# Substitutions in a nanobody designed against a VapC family toxin

The target is a type II toxin-antitoxin system VapC family toxin from Bacteroidota.

Target sequence: MGNDGGGALRAMSFLLDSHTLIWAIVYPEKLSVAATKIIEAQESNIYLSSVSLWEISIKFNLKKLHMKGVTPPKLLDEAKKIGIKVVPLLEDESSSFFNLPLQNHRDPFDRMLVWQCIKRNYTIISKDKRLKTYEPIGLLITW

Starting nanobody, numbered sequentially rather than by an antibody scheme: QVQLQESGGGLVQPGGSLRLSCAASGTDFSSNPMGWYRQAPGKERELVASINNVGRTYYAESVEGRFTISRDNVKNTLYLQMNSLKPEDTAMYYCRDFPSGSWGQGTQVTVSS

The two are predicted to dock like this:
């Protein structure tokens, strides 16, 4: 039974990290119950970043991803079909990135997604517990 | 341009209390995660407390239970209530707007007998 004491049913904006995007399209059974509910909710605004598409394309070329034969362009097409919207990396976001403290975390793709979420007031949907290091500086995380 | 102005610092005895304020302008305050940092002489700035736009808070271990961060989105003001002050809390306290990376000028807190 979910706790209903903290939930507001207002429009909220969520950003998928790269693994969550792949799971939502190719391996939906790997999503948590909460992530599934958020992605399926009528009132949720679900985004993916062009940064994630870039990361996925790199890792696909490196043969580090197994997406059941789905290519990165096909992954994008399928995401759009289920209502996931794409946000670009804006010049203001990239140029201000130096304001994000290192937090002993070096993954540039994850760090850029974190920064986009802070600047855009998005909640990141991610299973990656390493992102918790950013909660003190404003990151909202759910899984 | 984001502008942050801290106030409320001063000299206080150990065990005393102070309330810091940070007035913000030039930003969409109600949407922004905000924080208080401090810097003691010879040390780096450290995060003391933060609060996001939905009211979730973080506290450094050294101040948890003694300090309370809050915000007033009508007045665009961030607060830090500091209770049970100790000499090691002596520092310049700074307000920060995380999305812009902006800092205030700071307000001095001195805890001494």
């Amino acid at each position: 039974m979910g706790n209903d004491g903290g939930g507001a049913l207002r429009a909220m904006s969520f950003l998928l990290d790269s693994h969550t995007l792949i799971w939502a399209i190719v391996y939906p059974e790997k999503l948590s119950v909460a992530a599934t509910k958020i992605i399926e909710a009528q009132e949720s605004n679900i985004y993916l970043s062009s940064v994630s598409l870039w990361e996925i394309s790199i890792k696909f070329n490196l043969k580090k991803l197994h997406m059941k034969g789905v290519t990165p362009p096909k992954l994008l097409d399928e995401a759009k079909k289920i209502g996931i919207k794409v946000v670009p990396l804006l010049e203001d976001e990239s140029s201000s990135f130096f304001n994000l403290p290192l937090q002993n975390h070096r993954d540039p793709f994850d760090r850029m997604l974190v920064w986009q979420c802070i600047k855009r007031n998005y909640t990141i949907i991610s299973k990656d517990k390493r992102l918790k290091t950013y909660e003190p500086i404003g990151l909202l995380i759910t899984w | 341009q984001v502008q942050l102005q801290e106030s409320g610092g001063g000299l206080v005895q150990p065990g005393g209390s102070l309330r810091l304020s940070c007035a913000a302008s030039g930003t969409d305050f109600s949407s922004n995660p905000m924080g208080w940092y401090r810097q003691a002489p010879g040390k780096e700035r450290e995060l003391v407390a933060s609060i996001n736009n939905v009211g979730r808070t973080y506290y450094a271990e050294s101040v948890e239970g003694r300090f309370t961060i809050s915000r007033d989105n009508v007045k665009n003001t961030l607060y830090l209530q500091m209770n049970s002050l100790k000499p090691e809390d002596t520092a310049m306290y700074y307000c920060r707007d995380f999305p812009s990376g902006s800092w205030g000028q700071g307000t001095q807190v001195t805890v001494s007998s």

All structures and binding outcomes described here are computational predictions, and none has been measured in an experiment.

## 1. Mutant P99K

If P99K is made, the binder is predicted to bind the target better. The original proline, in CDR3, forms a backbone hydrogen bond with target K119. The lysine packs against that helical residue instead, while binder N53 loses its hydrogen bond to target N121. Two lysines might be expected to repel, but their long hydrocarbon stems can lie together with the charged tips apart, which may explain the gain. P99K is carried forward, and this mutant becomes the incumbent, the best design so far.

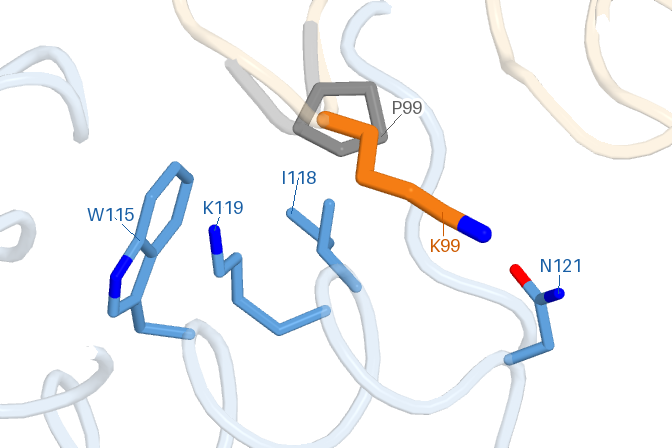
P99K beside target W115, I118, K119 and N121, with the old side chain in gray, the new one in orange and target residues in blue. In every panel, a dashed line is a polar contact in that particular model; the description keeps to bonds found in a majority of the models.

## 2. Mutant Y58N+R96K+S100V

Were the binder to take on Y58N+R96K+S100V, the predicted result would be a large loss of binding. In the incumbent, Y58 of CDR2 packs against target P136. In CDR3, R96 grazes target N99 and P101, and the backbone of S100 hydrogen-bonds to target N99. The mutant cannot be placed on the target with confidence, so its contacts are unknown. Removing the aromatic ring is a plausible cause, but the three substitutions cannot be separated, and none is kept.

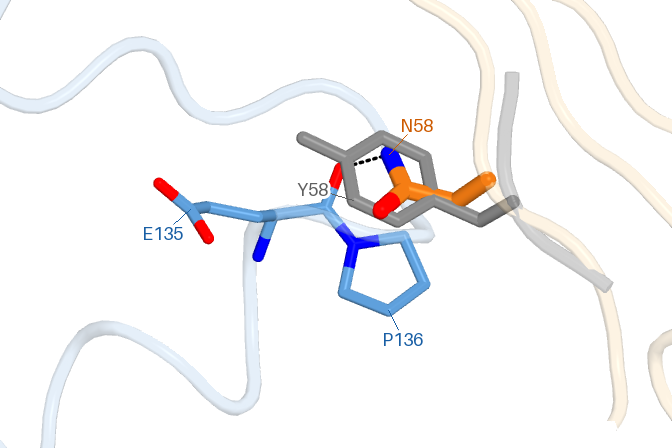
The Y58N substitution with target E135 and P136.

## 3. Mutant Y58S

Owing to Y58S, the modelled complex weakens sharply, and no reliable binding mode remains. Aromatic rings stack well against proline, as binder Y58 may do on target P136. Serine retains a hydroxyl but offers no comparable surface, which suggests that the ring is the useful part of the tyrosine. The incumbent stands.

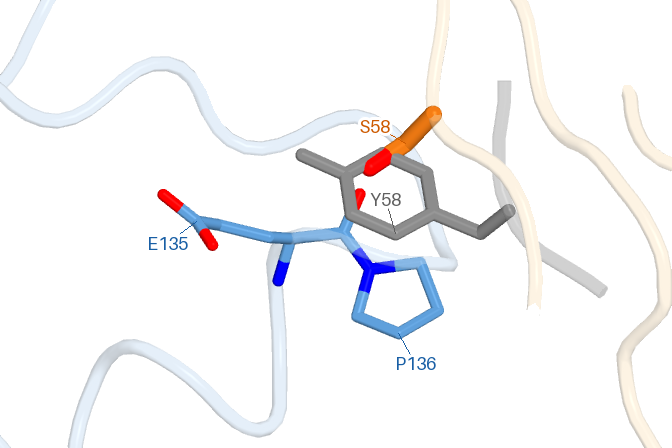
The Y58S substitution with target E135 and P136.

## 4. Mutant S50I

S50I in the binder is expected to lower affinity for the target greatly. S50, in CDR2, hydrogen-bonds to the backbone of target P136. Isoleucine has no hydroxyl to offer, and its branched bulk may crowd a place where the chains approach closely. This is an inference, since the mutant has no dependable pose. Serine is retained.

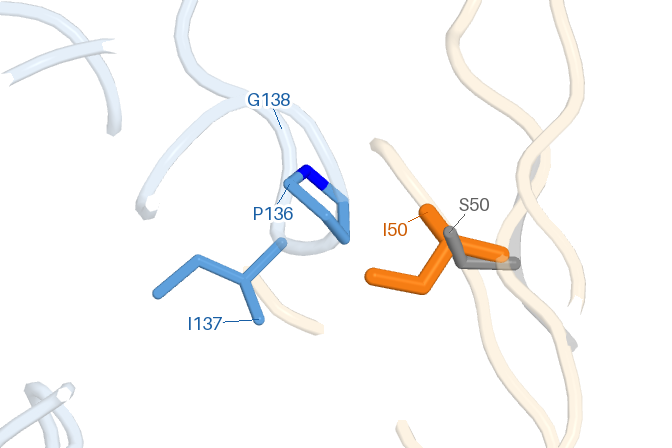
S50I laid onto the incumbent's pose, near target P136, I137 and G138.

## 5. Mutant F98L

Predicted binding strength for the F98L mutant seems far lower than for the incumbent. F98, in CDR3, packs against I137 on a target helix. Leucine is also hydrophobic, yet the model no longer settles on a complex. The contact probably depends on the size and flat shape of the phenyl ring as well as its nonpolar character, and F98 stays.

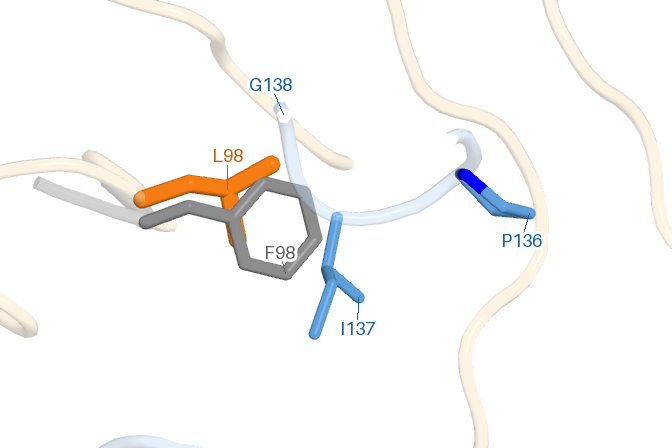
The F98L substitution with target P136, I137 and G138.

## 6. Mutant N52Q+R96Y+F98Y

If N52Q+R96Y+F98Y is made, the binder is predicted to bind much worse. Beforehand, N52 of CDR2 lightly touches target G138 and L140, R96 lightly touches target N99 and P101, and F98 rests on target I137. The substitutions lengthen an amide, exchange a charge for a ring and add a hydroxyl at a nonpolar contact. Any of these could account for the lack of a credible pose, and all are discarded.

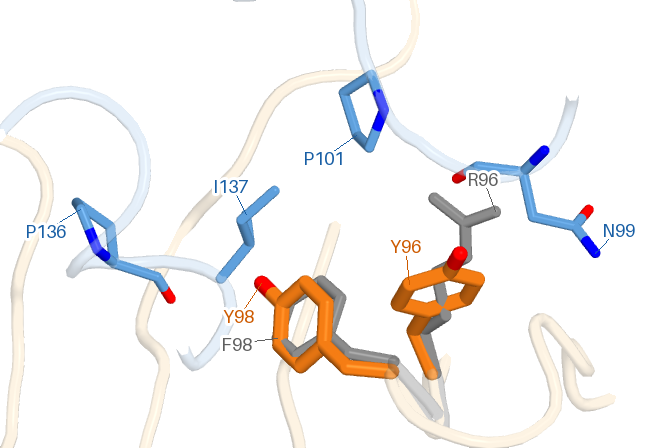
F98Y and R96Y laid onto the incumbent's pose, near target N99, P101, P136 and I137.

## 7. Mutant S31G+Y58F

Were the binder to take on S31G+Y58F, the result would be an improvement in predicted binding. Position 31, in CDR1, only brushes target N121, whether it is serine or glycine. At position 58, phenylalanine preserves the packing on target P136 and extends it to E135. Losing the hydroxyl may let the ring sit more snugly against this helix, consistent with the earlier reading of Y58S. The visible change is at position 58, although the gain can be assigned only to the pair. Both substitutions join P99K in the new incumbent.

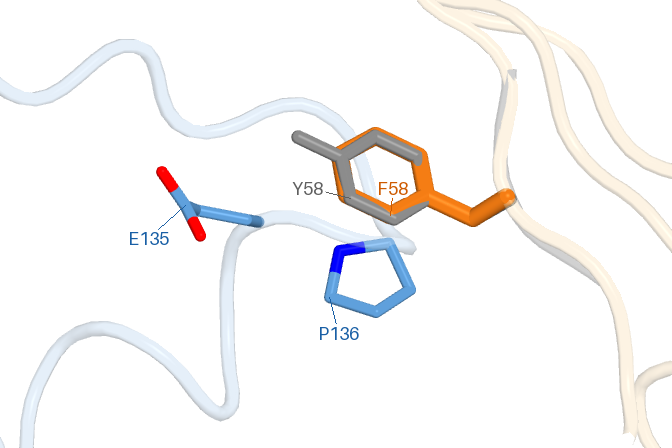
The Y58F substitution with target E135 and P136.

## 8. Mutant R56S

Owing to R56S, the complex is predicted to weaken severely. R56, in CDR2, forms a salt bridge with target E135, and the mutant finds no convincing position on the target. Serine is both uncharged and short, so the loss may reflect the missing charge, the missing reach or both. The incumbent keeps its arginine.

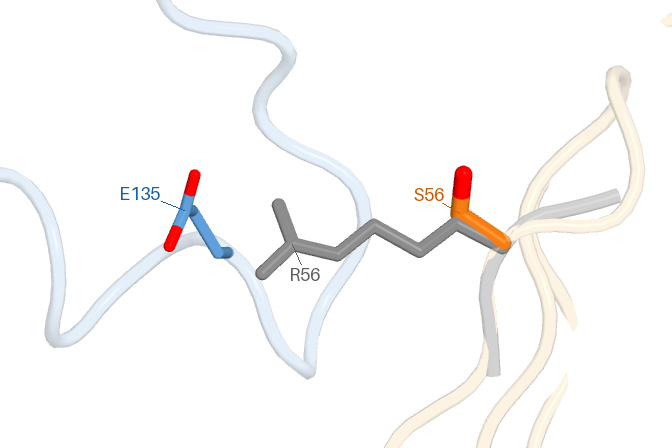
R56S laid onto the incumbent's pose, near target E135.

## 9. Mutant R96Y

R96Y in the binder is expected to reduce affinity steeply. Tested alone, this substitution is enough to leave the placement of the binder uncertain. Since R96 makes only glancing contact with target N99 and P101, the contacts do not explain so large an effect. A rigid ring might disturb the base of CDR3, and the substitution is dropped.

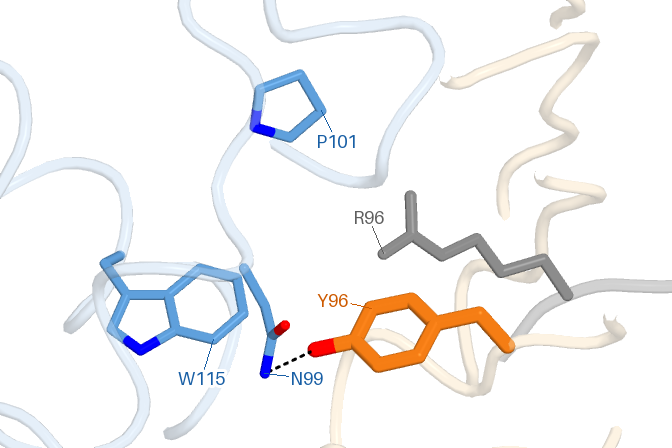
The R96Y substitution with target N99, P101 and W115.

## 10. Mutant S30Y+G31S+P33V

Computed binding strength for the S30Y+G31S+P33V mutant seems far below that of the incumbent. All three positions lie in CDR1, where S30 has no stable contact with the target, G31 skims target N121 and P33 packs on target G138. No trustworthy complex emerges. Serine at position 31 is compatible with binding in earlier designs, so suspicion falls more on the bulky tyrosine or the branched valine, though neither is isolated. The incumbent is unchanged.

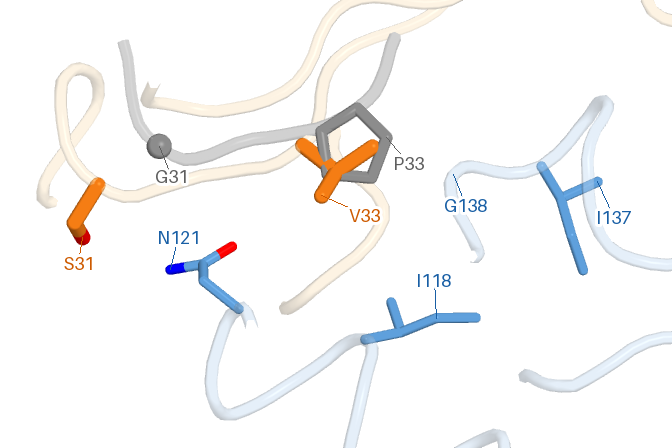
P33V and G31S with target I118, N121, I137 and G138.

## 11. Mutant K99G

If K99G is made, the binder is expected to bind far less well. In the incumbent, K99 packs on target K119 and also hydrogen-bonds to target N121. The glycine mutant has no well-defined binding mode. Glycine offers neither the contact surface of lysine nor the rigidity of the original proline, so it may both strip away packing and loosen CDR3. Lysine remains.

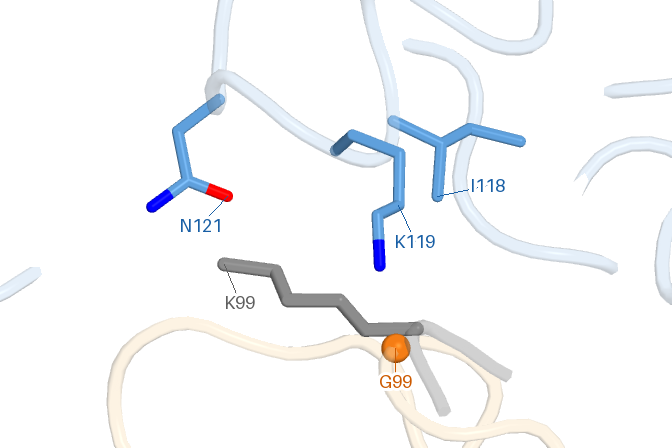
K99G laid onto the incumbent's pose, near target I118, K119 and N121.

## 12. Mutant R56I+F58Y+K99P

Were the binder to take on R56I+F58Y+K99P, the model predicts a heavy loss of binding. The substitutions replace the residues that form the salt bridge to target E135, the packing on target E135 and P136, and the contacts with target K119 and N121. Y58 and P99 both occur in the starting design, which does adopt a pose, whereas this mutant has no reliable one. That hints that isoleucine suits position 56 poorly, but the reversions may contribute. None of the three is adopted.

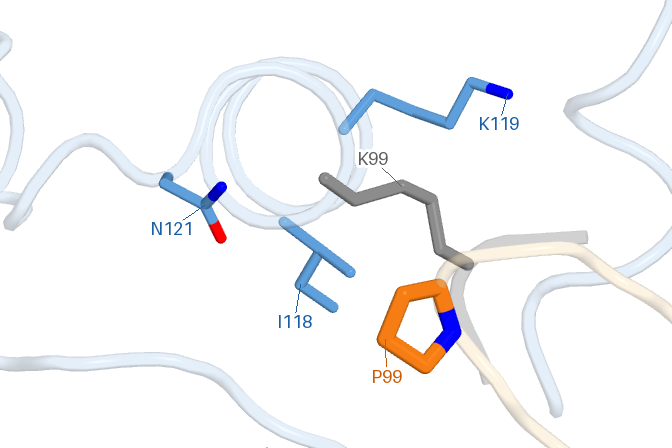
The K99P substitution with target I118, K119 and N121.

## 13. Mutant G101L

Owing to G101L, the predicted complex becomes much weaker and loses its defined arrangement. Binder G101, in CDR3, makes only marginal contact with target N99, which explains little. Glycine may allow a backbone turn that leucine resists, or there may be no room for a side chain. The glycine is kept.

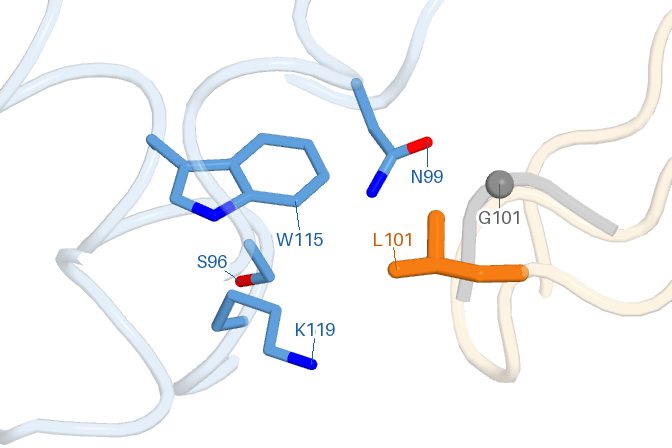
The G101L substitution with target S96, N99, W115 and K119.

## 14. Mutant F98Y

F98Y in the binder is expected to lower affinity drastically. The only addition is a hydroxyl on the ring that packs against target I137, yet the binder can no longer be positioned reliably. The hydroxyl may clash or become buried without a hydrogen-bonding partner. Together with F98L, this suggests a nonpolar site closely fitted to phenylalanine, which the incumbent retains.

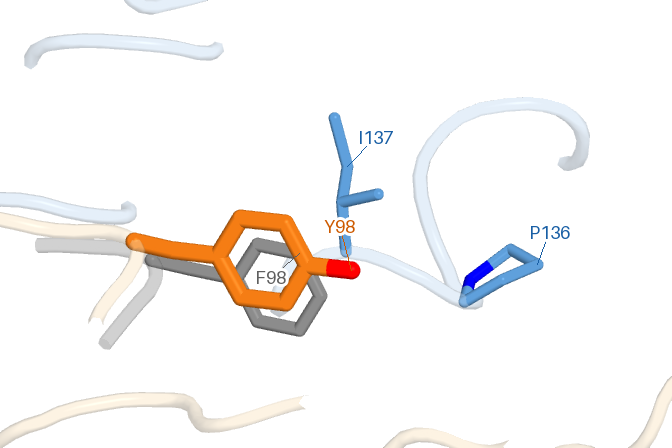
The F98Y substitution with target P136 and I137.

## 15. Mutant G31A+P33W+R56H

Predicted binding strength for the G31A+P33W+R56H mutant seems higher than for the incumbent. Where P33 packs only on target G138, W33 spreads across target C117, I118, G138 and L139 and hydrogen-bonds to N121. Its indole suits this junction of helix and loop because it combines a broad nonpolar face with a hydrogen-bond donor. A31 forms a backbone hydrogen bond to target N121, which G31 merely brushes. H56 gives up the salt bridge to target E135 and packs on L140 in a target strand.

Neighbouring contacts also shift. Binder N52 now packs on target G138 and hydrogen-bonds to its backbone, and framework residue L47 regains the packing on target P136 that it has in the starting design. Binder F58 loses its packing on target E135, and binder K99 its hydrogen bond to target N121. The salt bridge is therefore dispensable in this setting, perhaps because the new packing compensates. Tryptophan makes the most conspicuous change, but no mutant isolates its contribution. All three substitutions enter the new incumbent.

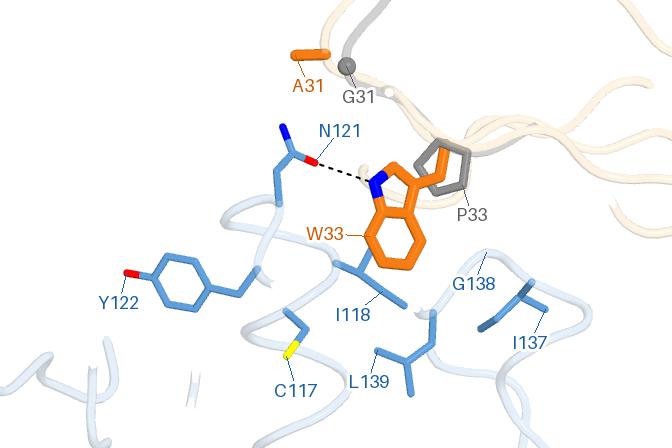
P33W and G31A with target C117, I118, N121, Y122, I137, G138 and L139.

## 16. Mutant A31G+S100M

If A31G+S100M is made, the binder is predicted to bind far worse, with no secure pose. A31 and S100 hydrogen-bond through their backbones to target N121 and N99, respectively. Such bonds could in principle survive substitution, so the contacts alone do not account for the loss. Glycine may loosen CDR1, or methionine may crowd the CDR3 contact. Neither is carried forward.

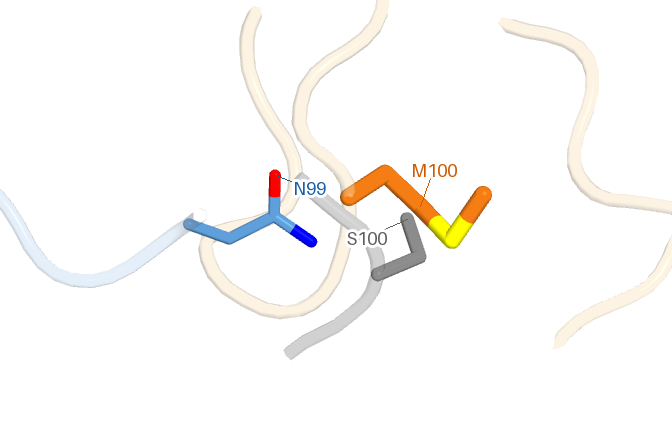
S100M laid onto the incumbent's pose, near target N99.

## The final design and what the target favors

The best design overall is mutant 15, which differs from the start by S31A+P33W+R56H+Y58F+P99K. It is predicted to bind far better than the starting nanobody, and its interface is modelled with confidence.

Final sequence: QVQLQESGGGLVQPGGSLRLSCAASGTDFSANWMGWYRQAPGKERELVASINNVGHTFYAESVEGRFTISRDNVKNTLYLQMNSLKPEDTAMYYCRDFKSGSWGQGTQVTVSS

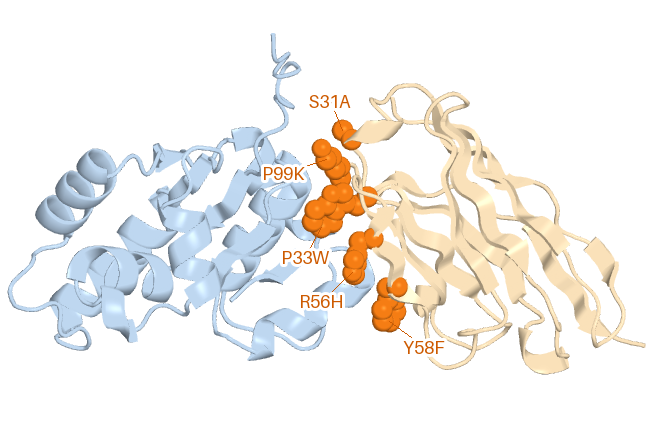
The whole final complex, with the target in pale blue, the binder in pale orange and the side chains that differ from the start as orange spheres.

The predictions favor aromatic packing along the target's segment from P136 to L140. Phenylalanine at binder position 58 covers P136, assisted by L47, and phenylalanine at 98 fits against I137. The best combination also has tryptophan at 33 spanning target C117, I118, G138 and L139, and histidine at 56 against target L140. At binder position 99, a long lysine is preferred, which in the final model packs on target I118 and K119 and hydrogen-bonds to the backbone of K119.

Hydrogen bonds surround this packing. The small polar binder residues S50 and N52 engage the backbone of target P136 and G138. Binder A31 and W33 bond to target N121, against which binder N53 packs, while binder R96 and S100 bond to target N99.

The predictions disfavor serine at binder positions 56 and 58, glycine at 99, isoleucine at 50, and either leucine or tyrosine at 98. They also disfavor tyrosine at 96 and leucine at 101, even though the residues replaced scarcely touch the target in the designs tested. Substitutions that fare badly only in combination remain unresolved individually.